The target is UTP--glucose-1-phosphate uridylyltransferase from Mycoplasma mycoides: MLLGDDLFKCQTPAIKQLMDLYEEKQSTILGTILIDKKDCKKYGICKIESSDDNVYKVCSVIEKPDEQNAPSNVAIAGRYILTPEIFNYLDLQLKGETGEIELTDSILKTISDVDCYAKVIDGKRYDIGNKLGYLEAFVDFALNRDDTKNEFIKLVKKINEEETL

The starting design is an 87-residue minibinder: GLFSIKLRVIKRRMTMRELIKFLKKIVKKYNAPFLFIAGLDPDDPDDGDFLELSFGVINGIIFVDVVGVSDPDDDDDDDPEYVVTIN

Computed backbone of the complex, before any changes:
Amino acid sequence: MLLGDDLFKCQTPAIKQLMDLYEEKQSTILGTILIDKKDCKKYGICKIESSDDNVYKVCSVIEKPDEQNAPSNVAIAGRYILTPEIFNYLDLQLKGETGEIELTDSILKTISDVDCYAKVIDGKRYDIGNKLGYLEAFVDFALNRDDTKNEFIKLVKKINEEETL
Amino acid sequence: GLFSIKLRVIKRRMTMRELIKFLKKIVKKYNAPFLFIAGLDPDDPDDGDFLELSFGVINGIIFVDVVGVSDPDDDDDDDPEYVVTIN
Repeated sequence: MLLGDDLFKCQTPAIKQLMDLYEEKQSTILGTILIDKKDCKKYGICKIESSDDNVYKVCSVIEKPDEQNAPSNVAIAGRYILTPEIFNYLDLQLKGETGEIELTDSILKTISDVDCYAKVIDGKRYDIGNKLGYLEAFVDFALNRDDTKNEFIKLVKKINEEETL
Repeated sequence: GLFSIKLRVIKRRMTMRELIKFLKKIVKKYNAPFLFIAGLDPDDPDDGDFLELSFGVINGIIFVDVVGVSDPDDDDDDDPEYVVTIN
């Protein structure tokens, strides 16, 4: 299953990883990845108050900062557990005259009401906006699905014979 | 337990503003302690773009999966809307 520009392959599903942390923290949970800071312009970046293993307490979020302004390498990866308090701030954005809804802004404001934690998702991430990354992800998922594996292998064998690989 | 399932899947196409209004309504309706969202870039979509969404409610937990983004000028919505009761 493809989700926006990011795809995760996990032994433990990302939703379960976040739900387990939610059960412990009863708070906003951000699904995150560790990035190279040169890529921080692509992401909302967490400012970290404290850390324990792959769980970070988040005090702020900066949307798409320049590398030199990035507060960490902990980047939001499009997976969230949000509590109802966020609607106090999302409502204010809905009542604004114009402009886009900024989820990150409401998450940031909710930190004053509810703690926020980042869970570094344990699993393999594919950047499917890149042609090679997309192919790698597609191959990996095709080989791990019973309903597509045999047909995909047949295709690869046919291609290999035709291309003299 | 948390994974005892009455799966209800709703396939919808809505803007970000419409999604927020809808989520607020269903969080209130089910008195949900949280909701899970996947596939949503914090600054995507642009205002006016449509989110292609799958919704599920599992044991009172609201799951939102953004499966695609479409241009508002695309008026060909061939996917049927599956209206399934959310309890």

The site has two neighbouring parts. The binder's first helix lies across a mostly hydrophobic patch formed by target Phe87, Leu90, Leu94 and Ile101. The binder's second strand pairs with a target strand, making backbone hydrogen bonds to target Gly78, Tyr80 and Leu82, while its side chains reach target Ile15, Met19 and Tyr22. An acidic binder loop follows this strand.

Each round makes mutations in the parent, the best binder so far. Every structure, and every gain, loss or lack of change, is estimated by computation rather than measured.

## Round 1: positions 23 and 35

Mutating leucine 23 to phenylalanine and leucine 35 to arginine is predicted to be very harmful. In the parent, both leucines rest against target Phe87, and Leu35 also meets target Leu82 through side chain and backbone. The variant cannot be placed reliably, so its contacts are unknown. Burying a charge among these hydrophobic residues is a plausible cost, although the bulkier residue at 23 may contribute.

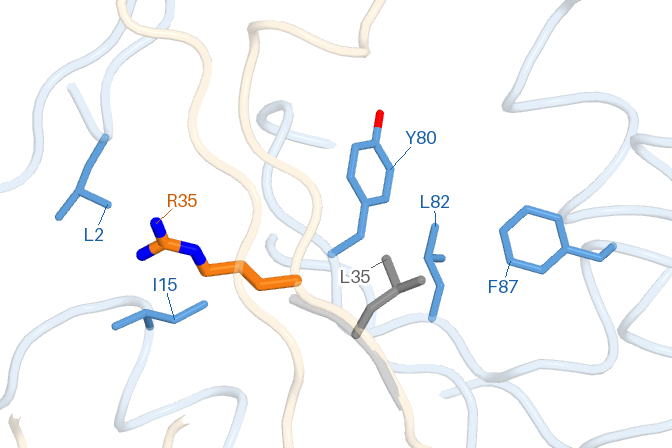
Leucine 35 to arginine, with the old side chain in gray, the new one in orange and target residues, including Leu82 and Phe87, in blue. Each close-up shows one of several predicted models, with close polar atoms joined by dashes; the text counts only contacts that most of the models share.

## Round 2: positions 33 and 41

With proline 33 to lysine and aspartate 41 to tryptophan, the modelled interaction gets weaker. Position 33 only grazes the target either way, while the new tryptophan finds target Leu103. The binder moves, however, losing hydrogen bonds from its Arg17 to target Gly99 and from its Leu40 backbone to target Tyr80. These losses may outweigh the added hydrophobic contact.

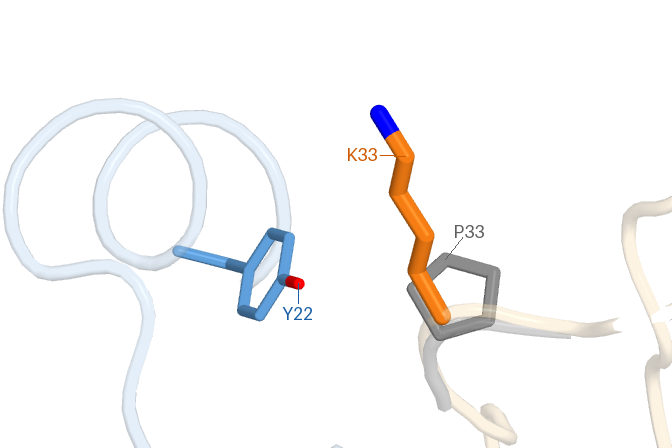
Proline 33 to lysine beside target Tyr22, with the old binder laid onto the new pose.

## Round 3: positions 23 and 32

Changing leucine 23 to isoleucine and alanine 32 to isoleucine is predicted to be harmful. Position 23 still lies against target Phe87, position 32 still brushes target Pro84, and binder Ile61 gains a contact with target Met19. The contacts do not explain the decline.

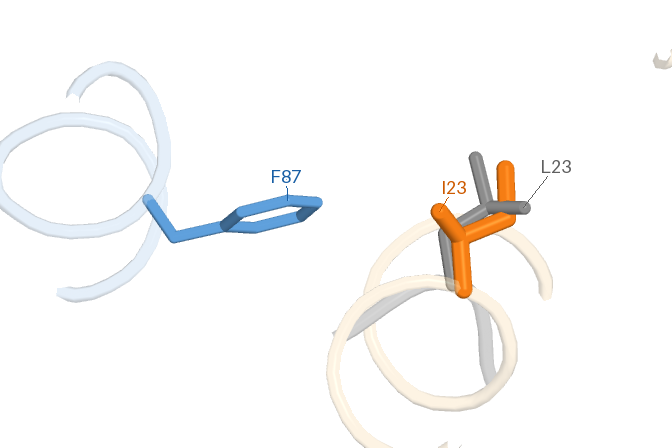
Leucine 23 to isoleucine next to target Phe87.

## Round 4: positions 63 and 66

Phenylalanine 63 to tryptophan, together with valine 66 to tyrosine, makes the modelled interaction much weaker. From the binder's fourth strand, Phe63 covers target Ile15 and Met19, but the tryptophan holds no steady contact and the binder shifts. The new tyrosine only skims target Leu3 and Asp5. The larger ring at 63 may fit poorly, though the two effects cannot be separated.

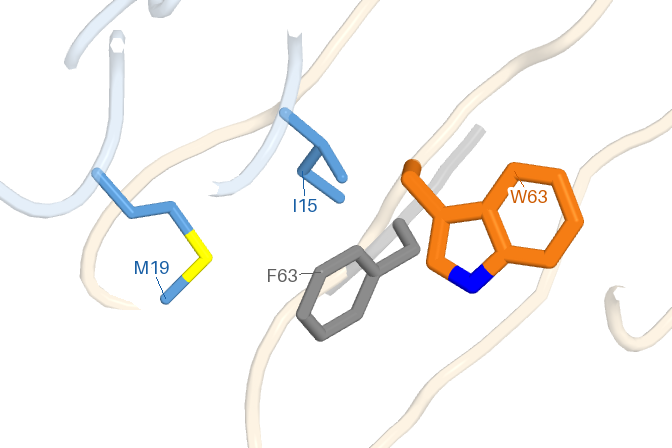
Phenylalanine 63 to tryptophan, with target Ile15 and Met19.

## Round 5: positions 35 and 66

The pair leucine 35 to tyrosine and valine 66 to serine is predicted to be harmful. Position 35 gives up target Leu82 and Phe87, including its backbone hydrogen bond, and sits against target Ile15 and Leu18 instead. Its binder neighbours Phe34 and Phe36 both lose contacts, while position 66 stays off the interface. The bulky tyrosine may unsettle the strand pairing.

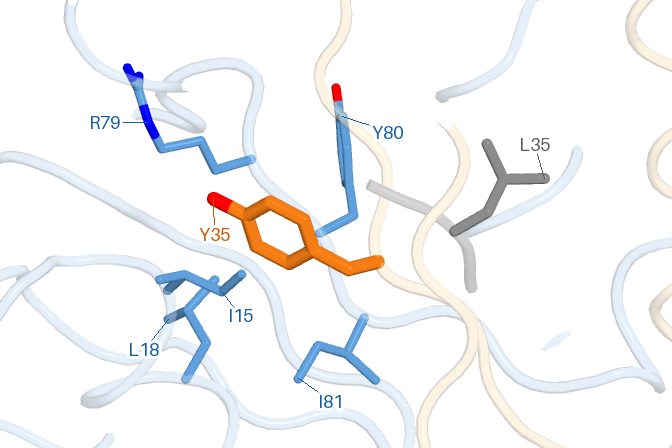
Leucine 35 to tyrosine near target Ile15 and Leu18, with the old binder laid onto the new pose.

## Round 6: positions 24 and 37

Lysine 24 to aspartate and isoleucine 37 to methionine are together predicted to be harmless, but bring no gain, so the parent stays. Methionine preserves the backbone bond to target Tyr80 and the packing against target Tyr80 and Leu82. On the helix, a salt bridge to target Asp91 becomes a meeting of like charges, although contact with target Phe87 survives. That bridge may matter little, or its loss may be offset, perhaps by binder Phe3 now reaching target Thr148.

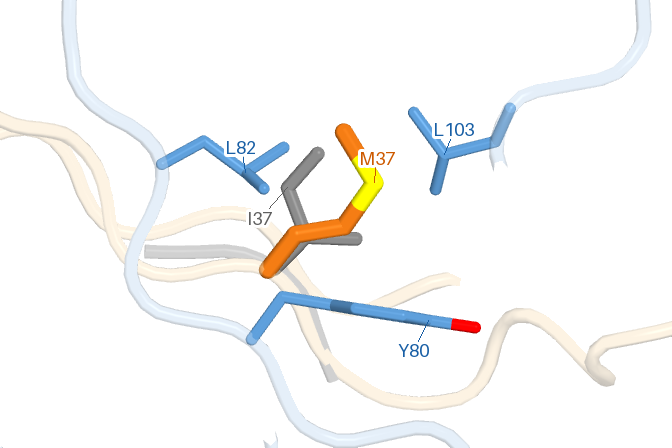
Isoleucine 37 to methionine near target Tyr80 and Leu82, with the old binder laid onto the new pose.

## Round 7: positions 36 and 40

After phenylalanine 36 to methionine and leucine 40 to alanine, the modelled interaction is about as strong as before, and neither mutation is kept. Position 36 leaves target Ile15 and Leu18 to pair with target Tyr80, to which position 40 no longer hydrogen-bonds. Binder Phe34 replaces Leu35 as the backbone partner of target Leu82. The strand has thus slipped its register, the alignment of paired residues, by one, suggesting that this site accepts more than one alignment.

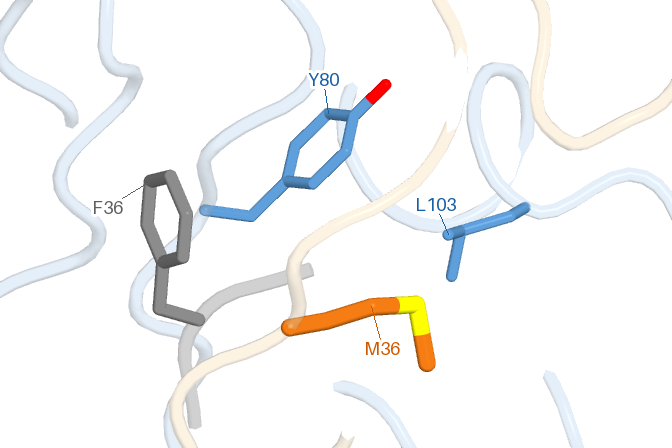
Phenylalanine 36 to methionine near target Tyr80 and Leu103, with the old binder laid onto the new pose.

## Round 8: positions 16 and 38

Mutating methionine 16 to valine and alanine 38 to proline weakens the modelled interaction. The shorter valine hardly reaches target Ile101, which the methionine lies against. Position 38 moves from target Arg79 to Tyr80, and the strand slips again. Reduced helix packing could be responsible, as could proline, which lacks a backbone amide hydrogen and often suits strands poorly.

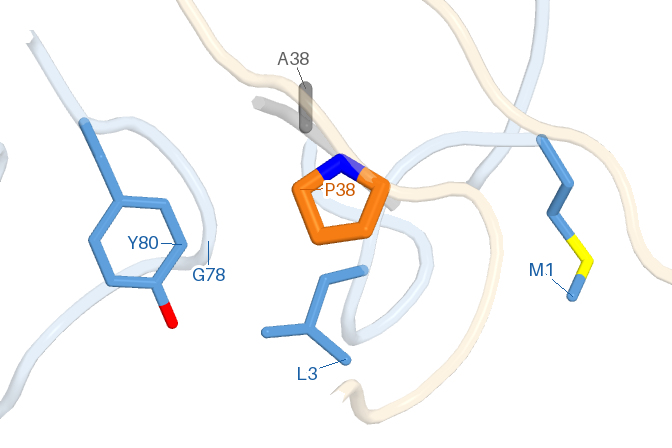
Alanine 38 to proline near target Gly78 and Tyr80, with the old binder laid onto the new pose.

## Round 9: positions 36 and 40

Phenylalanine 36 to lysine with leucine 40 to methionine is predicted to be very harmful. In the parent, Phe36 nestles against target Ile15 and Leu18, and the Leu40 backbone bonds to target Tyr80. No trustworthy arrangement emerges for the variant. Since methionine at 36 is tolerated in round 7, a charge on this hydrophobic surface is the likelier problem.

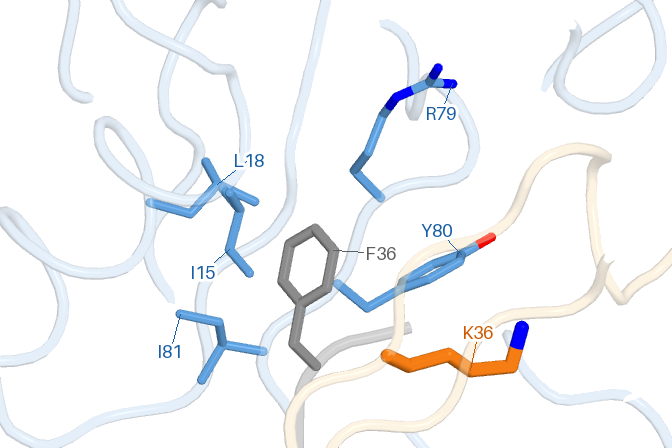
Phenylalanine 36 to lysine near target Ile15 and Leu18, with the variant laid onto the parent's pose.

## Round 10: positions 34 and 39

With phenylalanine 34 to glutamine and glycine 39 to asparagine, the modelled interaction gets weaker. The glutamine stays against target Tyr22 and Ile81 and hydrogen-bonds to the tyrosine, but loses target Met19. The asparagine keeps the backbone bond to target Gly78 and adds hydrogen bonds to target Gly4 and Arg79. The new polar contacts may not repay the loss of an aromatic ring.

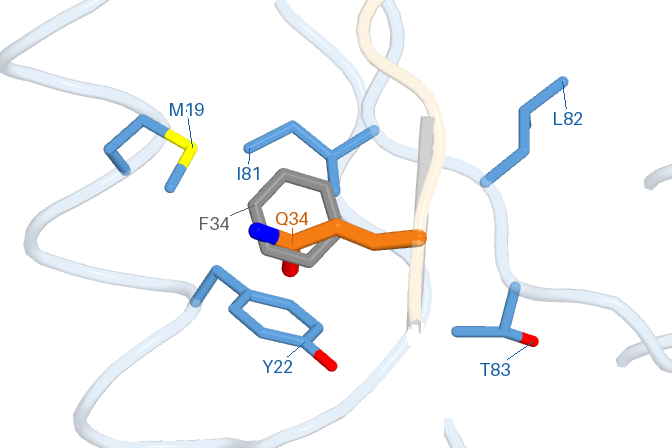
Phenylalanine 34 to glutamine among target Met19, Tyr22 and Ile81.

## Round 11: positions 35 and 45

Changing leucine 35 to isoleucine and proline 45 to isoleucine is predicted to be helpful, and this variant becomes the parent. The binder shifts, with its Ile35 keeping the backbone bond to target Leu82 and side-chain contact with target Phe87, though no longer packing against that leucine. Binder Ile45 just brushes target Glu100. The contacts show no clear gain; isoleucine's preference for strands or a loop freed of a proline might account for the result.

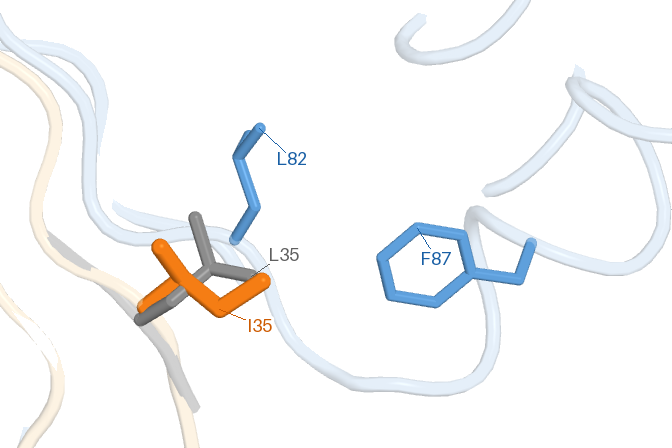
Leucine 35 to isoleucine near target Leu82 and Phe87, with the old binder laid onto the new pose.

## Round 12: positions 39 and 48

Glycine 39 to asparagine, now with glycine 48 to aspartate, makes the modelled interaction stronger, and both are carried forward. Position 39 trades its backbone bond to target Gly78 for a hydrogen bond to target Arg79, while position 48 remains off the interface. The strand settles in the slipped register, with binder Phe34, Phe36 and Ala38 paired to target Leu82, Tyr80 and Gly78. The contrast with round 10 casts suspicion on the glutamine there, but neither round isolates the asparagine.

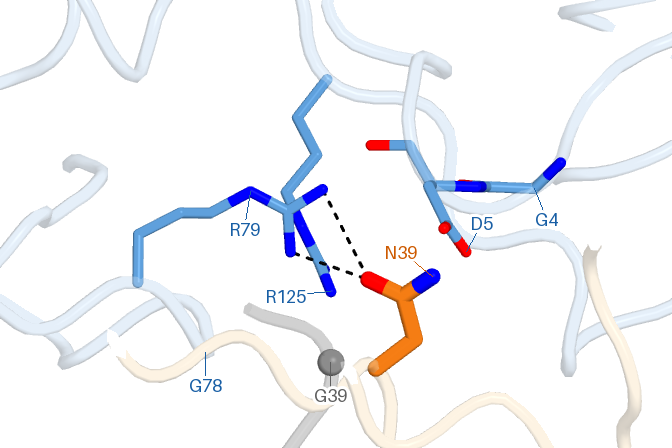
Glycine 39 to asparagine, with target Gly4, Gly78 and Arg79.

## Round 13: positions 36 and 68

The combination of phenylalanine 36 to alanine and glycine 68 to glutamate is predicted to be harmful. In the new parent, Phe36 pairs with target Tyr80 and lies against both it and target Leu103. Alanine touches only target Ile15, and as the binder moves, its Phe3 and Ile20 lose contacts too. Position 68 has no steady contact either way, so the missing ring is the likelier cause.

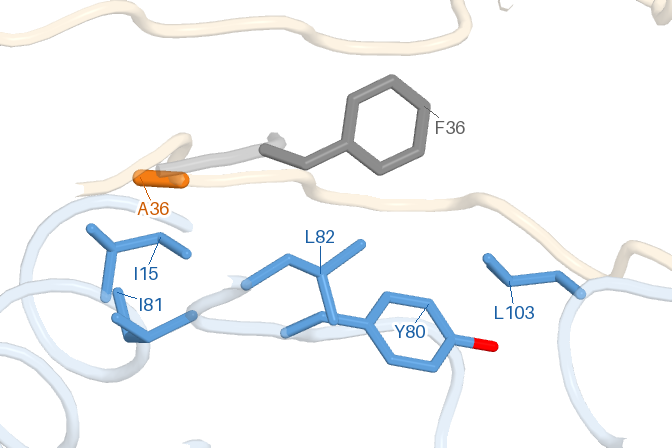
Phenylalanine 36 to alanine, with target Ile15, Tyr80 and Leu103.

## Round 14: positions 40 and 46

Leucine 40 to glutamine and aspartate 46 to glycine leave the modelled interaction essentially unchanged, so the parent stays. Position 40 makes no lasting contact before or after. The glycine removes a negative charge near target Glu100, suggesting that this repulsion costs little.

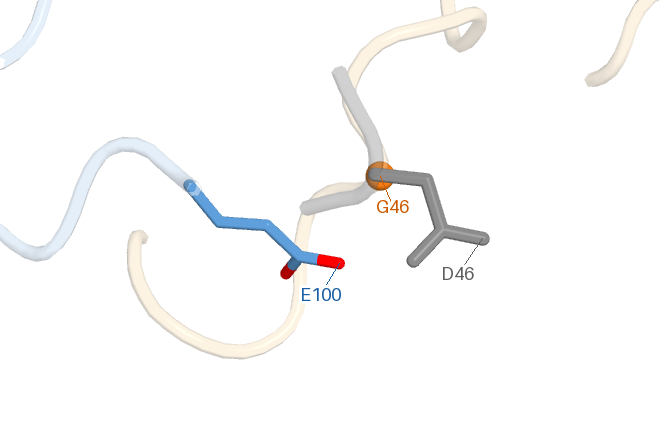
Aspartate 46 to glycine beside target Glu100.

## Round 15: positions 36 and 46

When phenylalanine 36 to alanine accompanies aspartate 46 to glycine, the modelled interaction gets weaker. Position 36 again exchanges target Tyr80 and Leu103 for Ile15, and binder Phe3 again leaves target Lys16 and Met19. The glycine, which only grazes target Glu100, appears harmless in round 14, so the evidence again points to the alanine.

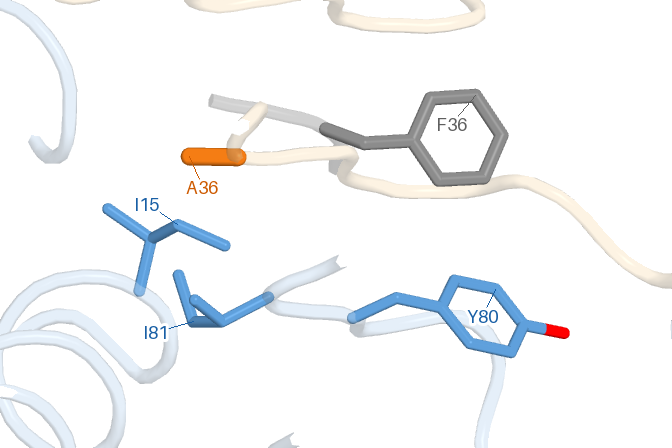
Phenylalanine 36 to alanine near target Ile15, Tyr80 and Ile81, with the old binder laid onto the new pose.

## The resulting design

The best design is the one from round 12: GLFSIKLRVIKRRMTMRELIKFLKKIVKKYNAPFIFIANLDPDDIDDDDFLELSFGVINGIIFVDVVGVSDPDDDDDDDPEYVVTIN

It carries leucine 35 to isoleucine, glycine 39 to asparagine, proline 45 to isoleucine and glycine 48 to aspartate. Its modelled interaction is much stronger than the starting design's, and its interface is predicted with confidence.

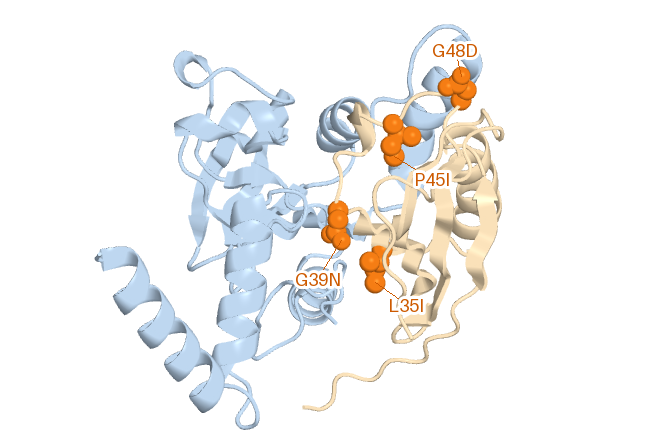
The final complex, with the target in pale blue, the binder in pale orange and side chains that differ from the start as orange spheres.

## What the target wants

The predictions favor a hydrophobic binder strand paired along target residues 78 to 82. On one face, binder Phe34 meets target Leu82, Ile86 and Phe87, and a large nonpolar residue at 36 covers target Tyr80 and Leu103. On the other, binder Ile35 and Ile37 share target Ile15. Just beyond the strand, binder Asn39 hydrogen-bonds to target Arg79, and binder Asp41 and Asp44 form salt bridges with target Lys64.

The favored helix keeps nonpolar Met16, Ile20, Leu23 and Val27 over the patch around target Phe87 and Ile101, with binder Arg17 bonding to the target backbone. Positions 24, 40 and 46 appear more forgiving. Because the mutations come in pairs, the warnings are inferences: avoid positive charge at 35 or 36, tyrosine at 35, alanine at 36, glutamine at 34, proline at 38 and tryptophan at 63.